The target is a cystatin domain-containing protein: MSLPTIFSPFFLQVKPQLESRENETYNIFTAIIYRTQVVAGINYFIKVQSSDNEYIHLRIFQALPQENQDPSLTDYQTGKTRDDPLVYF

Our starting nanobody, numbered sequentially along its chain, is: QVQLVESGGGLVQPGGSLRLSCAASGFAFINYPMNWVRQPPGKGLEWVSGILPLVDLSTYADSVEGRFTIIRDNDKKMVYLQMTSLKTEDTAVYYCAKDDGGEFDLSSGKPSIDSEGQGTQVTVSS

Predicted structure:
């Protein structure tokens, strides 16, 4: 899978969750940077570009494969810039 | 201690195929992203491909996408790189690399590598 679309399967689940929480529609939703954190599953921390100059940091939880659960948006931080560091939260 | 041992390199003609193997030990293999990086003659390290932990998601540098396939076998603690349609530009020492889960910049294709093996030579010559 190419670098720009690696998280597209996750975003099918997560983008609507964020849009609902923010009462927004995002026409741009491009992953820029990510980090992983091993828990009982994986937390993905992803910097997403949501417009020309706007970025959002997401925390997405993916359960272990045997639990067969969809990825879920567990937290996020809006109002980020491209140069704001992606840190664990 | 983390150990990564690459094998399967060799001399092939352009258009040929090779499968590289990486045997991993000394860490909880299933929990970490794994990568292939390469060093062409007289050049620096270049990221080739990566595979995420616990899910079957793989990434490729533009120069190899559609020709190379990264494969992870968690039971055997193995990473493979299936290379096809090889070009002379693919000539390099190939390294298997453990990611520490740190930052991966998708715009530059730069993972956060914490360990790598001794490498295996791939030579593609006509």
């Amino acid at each position: 899978m190419s670098l720009p679309t690696i998280f597209s399967p996750f975003f099918l689940q997560v983008k609507p969750q964020l849009e609902s929480r923010e009462n927004e529609t995002y026409n741009i939703f491009t992953a820029i940077i990510y980090r992983t954190q091993v828990v009982a599953g994986i937390n993905y921390f992803i910097k997403v570009q949501s417009s020309d100059n706007e970025y959002i940091h997401l925390r997405i939880f993916q359960a272990l494969p045997q639990e067969n659960q969809d990825p879920s948006l567990t937290d996020y931080q809006t109002g980020k810039t491209r140069d704001d560091p992606l840190v664990y939260f | 201690q983390v150990q990564l041992v690459e094998s399967g390199g060799g001399l092939v003609q352009p258009g040929g195929s090779l499968r590289l193997s990486c045997a991993a030990s000394g860490f909880a293999f299933i929990n970490y992203p794994m990568n292939w990086v390469r060093q062409p003659p007289g050049k620096g390290l270049e990221w080739v491909s990566g595979i995420l932990p616990l899910v079957d998601l793989s990434t490729y540098a533009d120069s190899v996408e559609g020709r190379f396939t990264i494969i992870r076998d968690n039971d055997k603690k193995m990473v493979y790189l299936q290379m096809t349609s090889l070009k002379t530009e693919d000539t390099a020492v190939y390294y298997c690399a453990k990611d520490d889960g740190g930052e991966f910049d998708l715009s530059s294709g730069k993972p956060s590598i914490d360990s790598e093996g001794q490498g295996t030579q791939v030579t593609v010559s006509s």

Every structure and binding effect that follows comes from computation, and none is a laboratory measurement.

We begin with p.Phe104His/p.Ser107Glu, and the bottom line is greatly improved predicted binding over the starting design. Binder residue 104 keeps its backbone pairing with target Tyr34. As histidine it loses touch with target Leu3 but adds a hydrogen bond to Tyr34. Meanwhile, where binder Ser107 only grazes target Ile32 and Arg82, the longer, negatively charged glutamate rests on the isoleucine and forms a salt bridge with the arginine. Either mutation could be responsible. We carry both forward, and this mutant becomes the reference, the design on which we build and against which we compare.

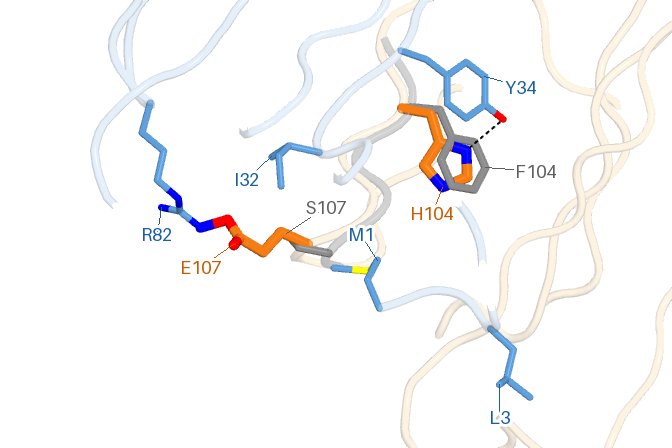
Here is p.Phe104His/p.Ser107Glu, with old side chains in gray, new ones in orange, and target residues including Leu3, Ile32, Tyr34 and Arg82 in blue. Dashes in these pictures mark polar contacts in a single prediction; the discussion ignores those that don't recur across predictions.

Once we consider p.Val55Tyr/p.His104Tyr, binding is expected to decrease sharply relative to the reference. Binder Val55 ordinarily nestles among target Phe10, Tyr44 and Gln62, and binder His104 bonds to target Tyr34. Tyrosine may be too large at either site, but this mutant cannot be placed reliably on the target, so we have no new contacts to read.

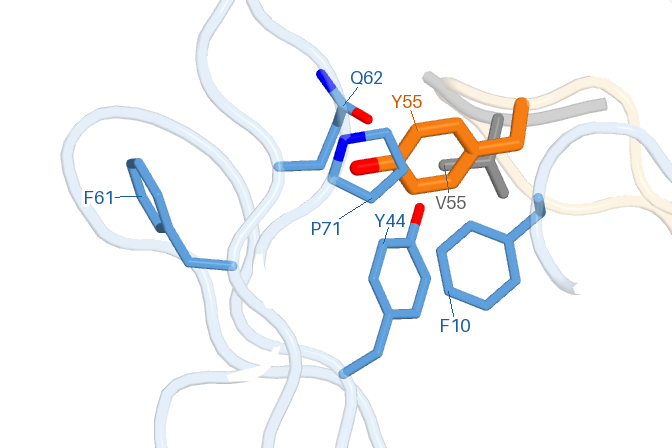
The p.Val55Tyr mutation is laid onto the earlier design's pose, beside target Phe10, Tyr44 and Gln62.

Bearing p.Pro33Glu, the binder is predicted to bind less strongly. Its proline only brushes target Tyr34 and Thr36, whereas glutamate hydrogen-bonds to Tyr34. Yet binder Gly101 loses its backbone pairing with target Thr36, and binder Val55 and Asp105 come away from target Tyr44 and Ile33. Accommodating the glutamate apparently costs more than its bond returns.

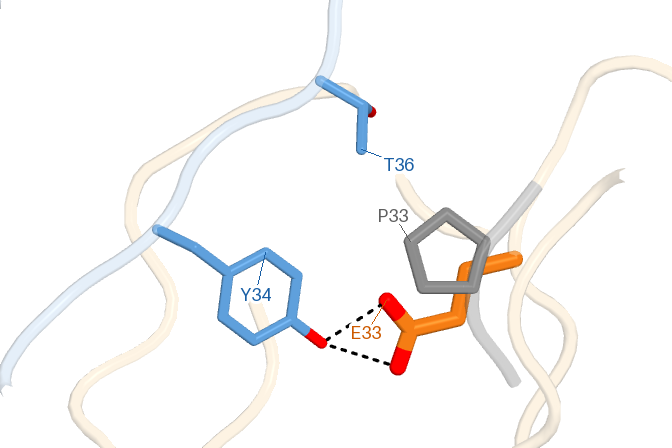
We see p.Pro33Glu with target Tyr34 and Thr36.

It seems from the prediction that the p.Pro53Ala mutant binds more strongly than the reference. Alanine gives up proline's packing against target Ile42 and Tyr44 but keeps the backbone hydrogen bond to Tyr44. Elsewhere, binder Pro33 settles on target Thr36, and binder Leu57 and Thr59 reach target Pro4. Perhaps a smaller, less constrained residue lets the loop seat better. This mutant is now the reference.

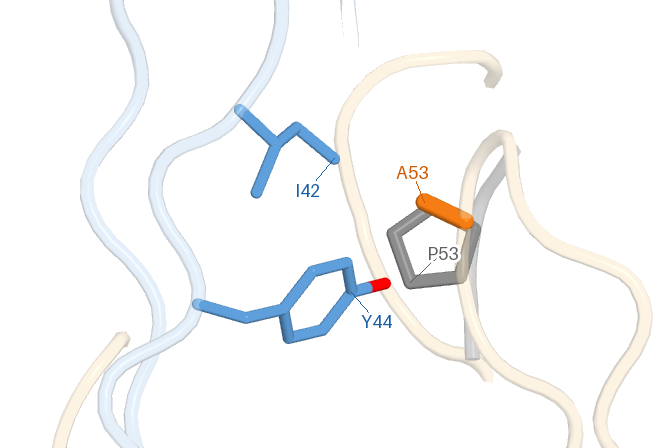
This view shows p.Pro53Ala beside target Ile42 and Tyr44.

In terms of computed binding, p.Leu52Trp/p.Glu103Tyr is a large step backward. Binder Tyr103 retains the glutamate's contacts, while Trp52 extends beyond leucine's target partners, Tyr34 and Tyr44, to Phe10, Phe11 and Ile46. However, binder Val55 leaves target Tyr44, and binder His104 loses its additional hydrogen bond to target Tyr34. The bulky indole may be displacing its neighbors, although we cannot separate that from the loss of charge at 103.

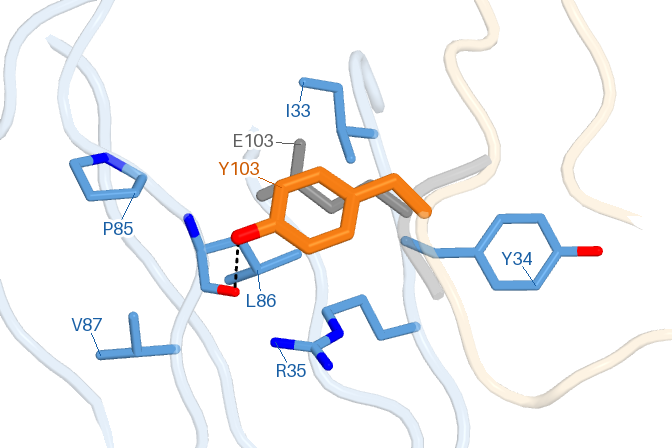
The p.Glu103Tyr mutation appears with target Ile33, Arg35 and Leu86.

Next, p.Ser108Lys/p.Gly109Gln yields a binder predicted to grip the target more firmly than the reference does. Both original residues just skim target Met1. Afterwards, binder Gln109 has no lasting partner, and binder Lys108 lies near target Arg82, a like charge that should repel it. Binder Asp99 gains a hydrogen bond to target Thr36, but contacts with target Ser2 and Pro4 disappear. The contacts do not clearly explain the gain. Both mutations join the reference.

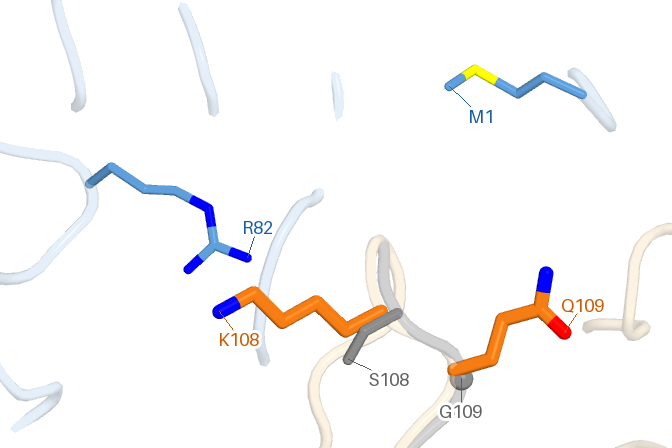
Here p.Ser108Lys/p.Gly109Gln is drawn with target Met1 and Arg82.

The bottom line on p.Ala53Phe/p.Glu103Ile is much poorer predicted binding. In the reference, binder Ala53 hydrogen-bonds through its backbone to target Tyr44, and binder Glu103 bonds to the backbone of target Leu86. Phenylalanine could crowd the first site, and an isoleucine side chain cannot make the second bond. With no trustworthy structure for this complex, both ideas remain conjecture.

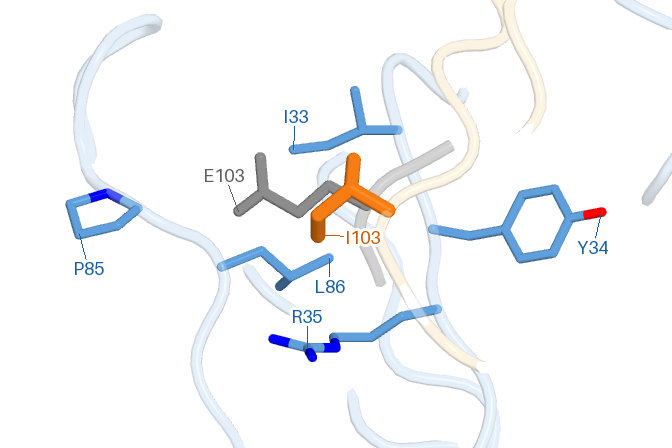
We see p.Glu103Ile near target Ile33, Arg35 and Leu86.

When we turn to p.Ala53Val/p.Leu57Tyr, binding is expected to decrease relative to the reference. Binder Val53 adds contact with target Ile42, and binder Tyr57 adds target Phe10 to leucine's partners, Ser8 and Phe11. But binder Leu54 lifts off target Gly41 and Ile42, and binder Tyr32 off target Val38. The local gains seem to come at the expense of existing packing.

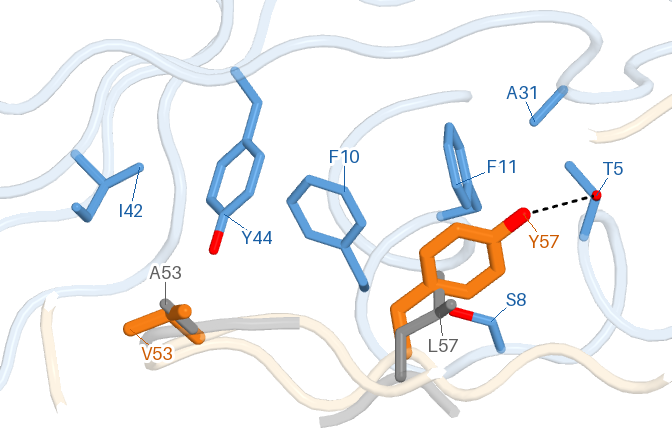
This is p.Ala53Val/p.Leu57Tyr with target Ser8, Phe10, Phe11, Ile42 and Tyr44.

Carrying p.His104Leu, the binder is modelled as binding far less strongly. Leucine still lies against target Tyr34 and preserves the backbone pairing, but its hydrocarbon side chain cannot supply histidine's hydrogen bond. Binder Asp99 also loses its bond to target Thr36. This suggests that simply covering the tyrosine is insufficient, and that a polar partner matters.

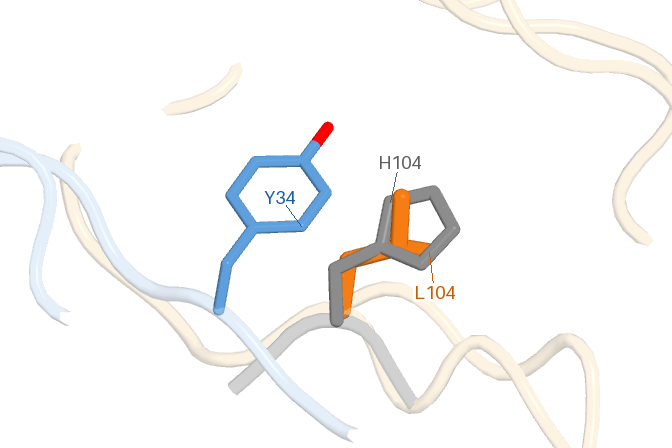
The p.His104Leu mutation is shown beside target Tyr34.

It appears that the p.Gly102Ala mutant binds less strongly than the reference, as computed. Either residue makes only glancing contact with target Tyr34 and Arg35, so direct contacts tell us little. Glycine permits backbone angles that alanine disfavors, and a changed loop shape could explain why binder Asp99 no longer bonds to target Thr36.

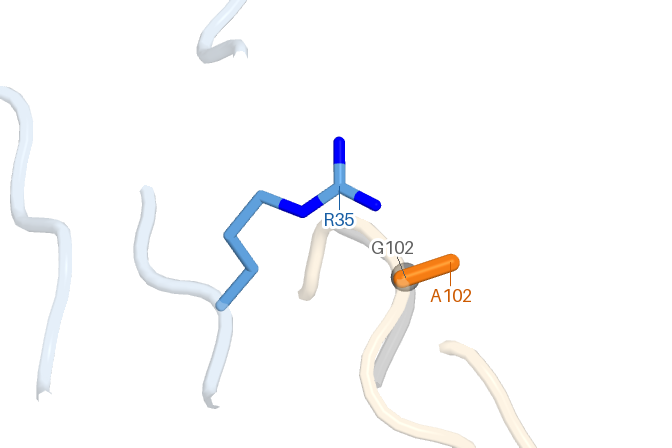
Here is p.Gly102Ala next to target Arg35.

For predicted binding, p.Val55Leu is a step backward from the reference. The longer side chain keeps target Phe10 and Tyr44 and trades Gln62 for Pro9, Ile60 and Pro71. Backbone hydrogen bonding to target Tyr44 moves from binder Ala53 to binder residues 54 and 55, while binder Leu54 leaves target Gly41. Even this conservative mutation seems to push the loop out of its preferred seat.

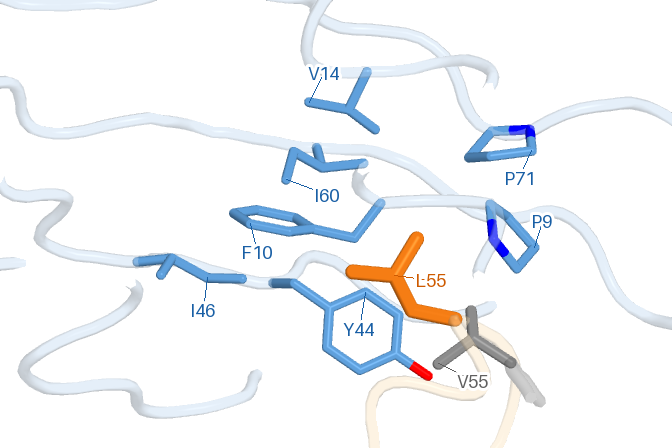
We see p.Val55Leu among target Pro9, Phe10, Tyr44, Ile60 and Pro71.

The pair p.Asp56Gly/p.Leu57Trp yields a binder expected to hold the target less firmly. Glycine largely gives up aspartate's contact with target Pro9. Tryptophan keeps target Phe11, leaves Ser8, and spreads onto Phe10, Ala31 and Tyr34. Hydrogen bonds from binder Ala53 and Asp99 are lost as others form, so the interface may be rearranging unfavorably, though we cannot blame either mutation alone.

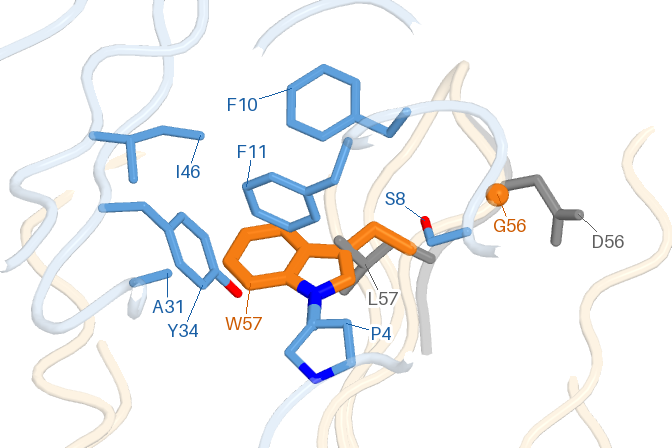
This view shows p.Asp56Gly/p.Leu57Trp with target Ser8, Phe10, Phe11, Ala31 and Tyr34.

For p.Ala53Trp/p.Gly101Tyr, the bottom line is far poorer computed binding. Both original residues work through their backbones, binder Ala53 bonding to target Tyr44 and binder Gly101 to target Arg35 and Tyr88. Such close approaches plausibly leave no room for aromatic rings, but the mutant has no dependable bound arrangement in which to check.

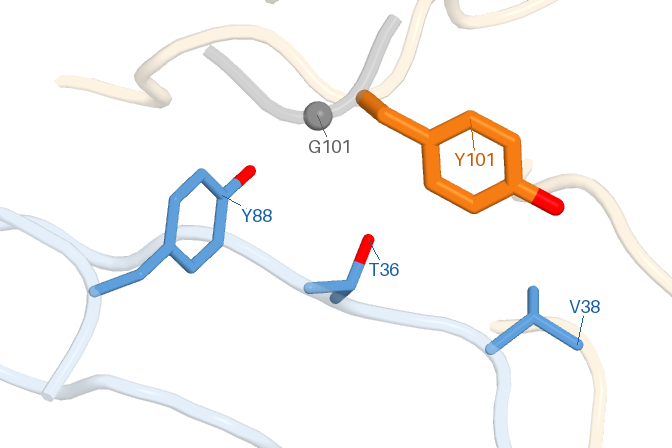
The p.Gly101Tyr mutation appears with target Thr36, Val38 and Tyr88.

Once we introduce p.His104Phe, binding is expected to fall steeply relative to the reference. This restores the binder's starting residue, which keeps the packing and backbone pairing with target Tyr34 but lacks histidine's extra hydrogen bond. Nothing is lost elsewhere. Together with the leucine mutant, this points to that bond as important, and suggests that histidine contributes to the gain in our first mutant.

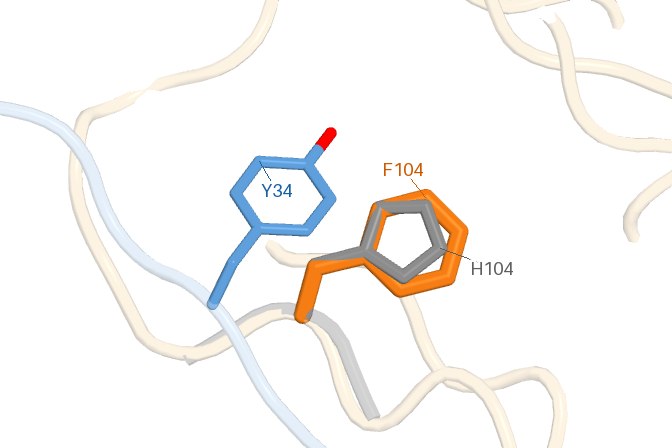
Here p.His104Phe is drawn against target Tyr34.

With p.Asn31Ile in place, the binder is predicted to bind less strongly. Isoleucine retains asparagine's contact with target Val38 and adds Ile42, while binder Leu54 shifts from target Gly41 toward Gln62. A hydrophobic residue looks well matched to these neighbors, and the contacts offer no clear reason for the decline.

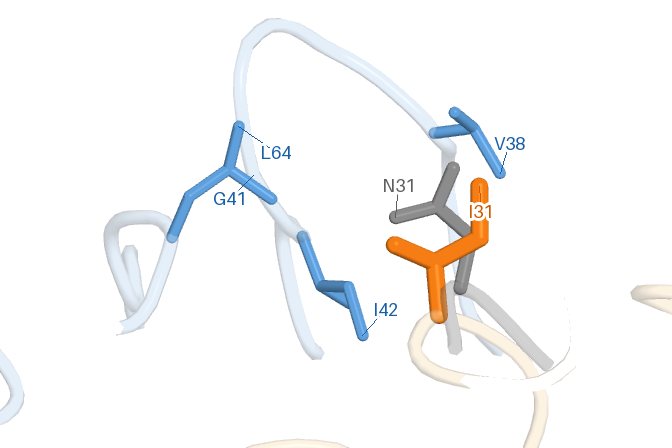
We see p.Asn31Ile with target Val38, Gly41, Ile42 and Leu64.

It seems that the p.Ala28Thr/p.Leu57Met mutant binds about as strongly as the reference in the prediction. Binder residue 28 has no persistent contact in either form. At 57, methionine keeps target Ser8 and exchanges Phe11 for Pro4, so a flexible hydrophobic residue of similar size appears tolerable. We keep the reference as it is.

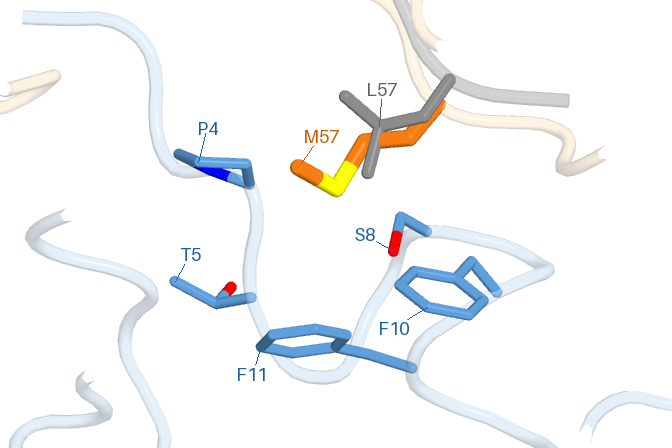
This is p.Leu57Met beside target Pro4, Ser8 and Phe11.

In terms of modelled binding, p.Ala53Val on its own is a large step backward. Valine touches target Ile42 but loses alanine's backbone bond to target Tyr44, and binder Ile30 and Tyr32 release target Pro65 and Val38. Proline also touches Ile42 and trails alanine, so this site probably favors a small residue. Notice that valine does less harm alongside p.Leu57Tyr, which suggests that the tyrosine partly compensates in that setting.

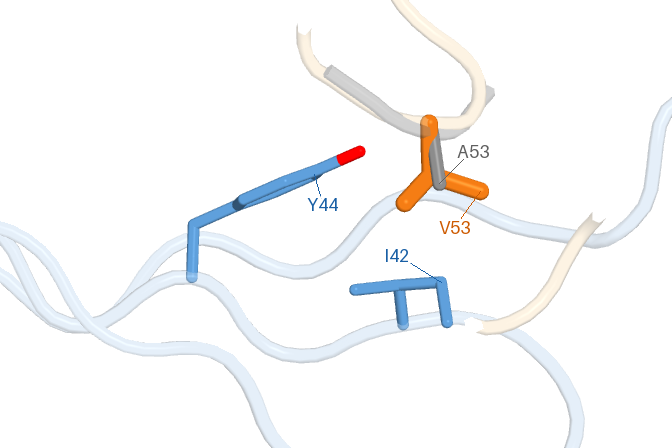
The p.Ala53Val mutation is shown with target Ile42 and Tyr44.

Making p.Glu103Trp/p.Lys108Gln yields a binder predicted to grip much less firmly. It removes the positive charge near target Arg82, but also replaces the glutamate that lies on target Ile33 and bonds to the backbone of Leu86. Tryptophan may fit poorly there, although no convincing complex emerges to tell us which mutation is at fault.

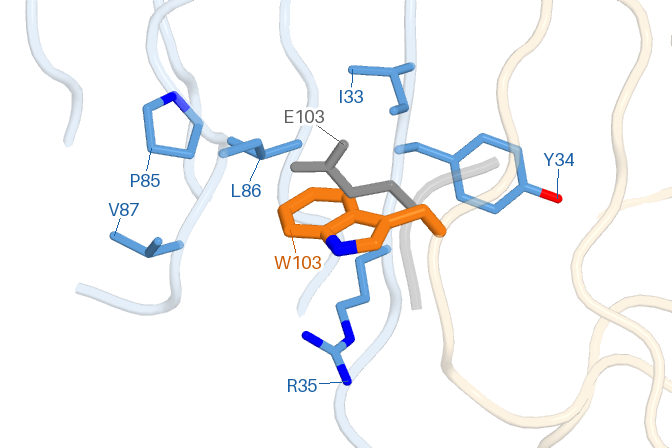
Here is p.Glu103Trp with target Ile33, Arg35 and Leu86.

The bottom line on p.Pro33Tyr/p.Thr59Gln is much weaker expected binding. In the reference, binder Pro33 rests on target Thr36, while binder Thr59 has no stable partner. We might suspect crowding by the tyrosine, but the mutant's position on the target is too uncertain to confirm it.

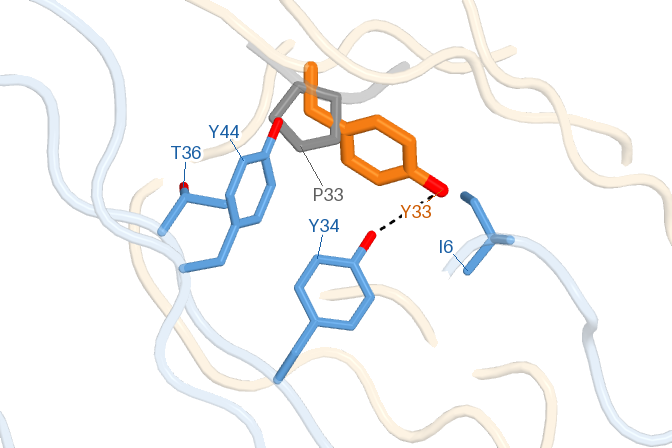
We see p.Pro33Tyr among target Ile6, Tyr34, Thr36 and Tyr44.

The best design in this series therefore carries p.Pro53Ala/p.Phe104His/p.Ser107Glu/p.Ser108Lys/p.Gly109Gln and is predicted to bind far better than the start. Its sequence is: QVQLVESGGGLVQPGGSLRLSCAASGFAFINYPMNWVRQPPGKGLEWVSGILALVDLSTYADSVEGRFTIIRDNDKKMVYLQMTSLKTEDTAVYYCAKDDGGEHDLEKQKPSIDSEGQGTQVTVSS

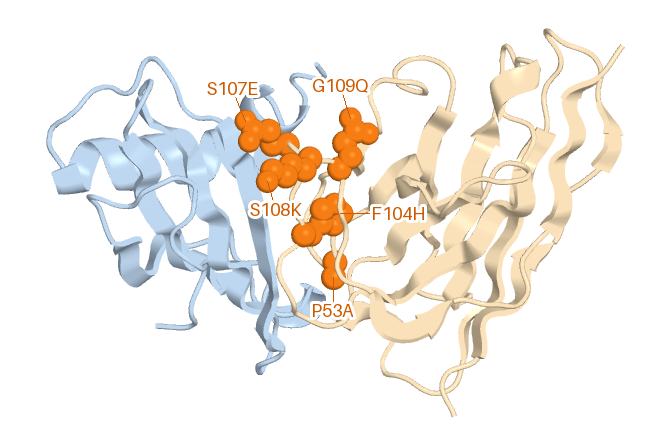
The whole final complex has the target in pale blue and the binder in pale orange, with side chains that differ from the start as orange spheres.

So what does this target want from a binder? The predictions favor a loop that pairs with the target strand around Ile32 and Tyr34 through the backbones of binder His104, Leu106 and Glu107. The clearest side-chain preference is histidine at 104, apparently for its hydrogen bond to target Tyr34. Around it, binder Leu106 supplies hydrophobic packing, Glu103 bonds to the backbone of target Leu86, and binder Asp105 and Glu107 form salt bridges with target Arg82, although none of these is tested alone. Binder Lys108 and Gln109 are favored as a pair, for reasons that remain unclear.

The predictions also favor a compact, mostly aliphatic surface across binder positions 52 to 57, facing target Phe10, Phe11, Ile42 and Tyr44. That means alanine at 53 and valine at 55, with the leucines at 52 and 54 retained and some latitude at 57.

They disfavor leucine or phenylalanine at binder position 104, glutamate at 33, isoleucine at 31, and added bulk at 53, 55 or 102. Large aromatics at 33, 52, 101 and 103 also warrant caution, though that evidence comes from double mutants. Against this target, a side chain that touches more often lowers predicted binding, so judge each mutation by what its neighbors lose as well as by what it gains.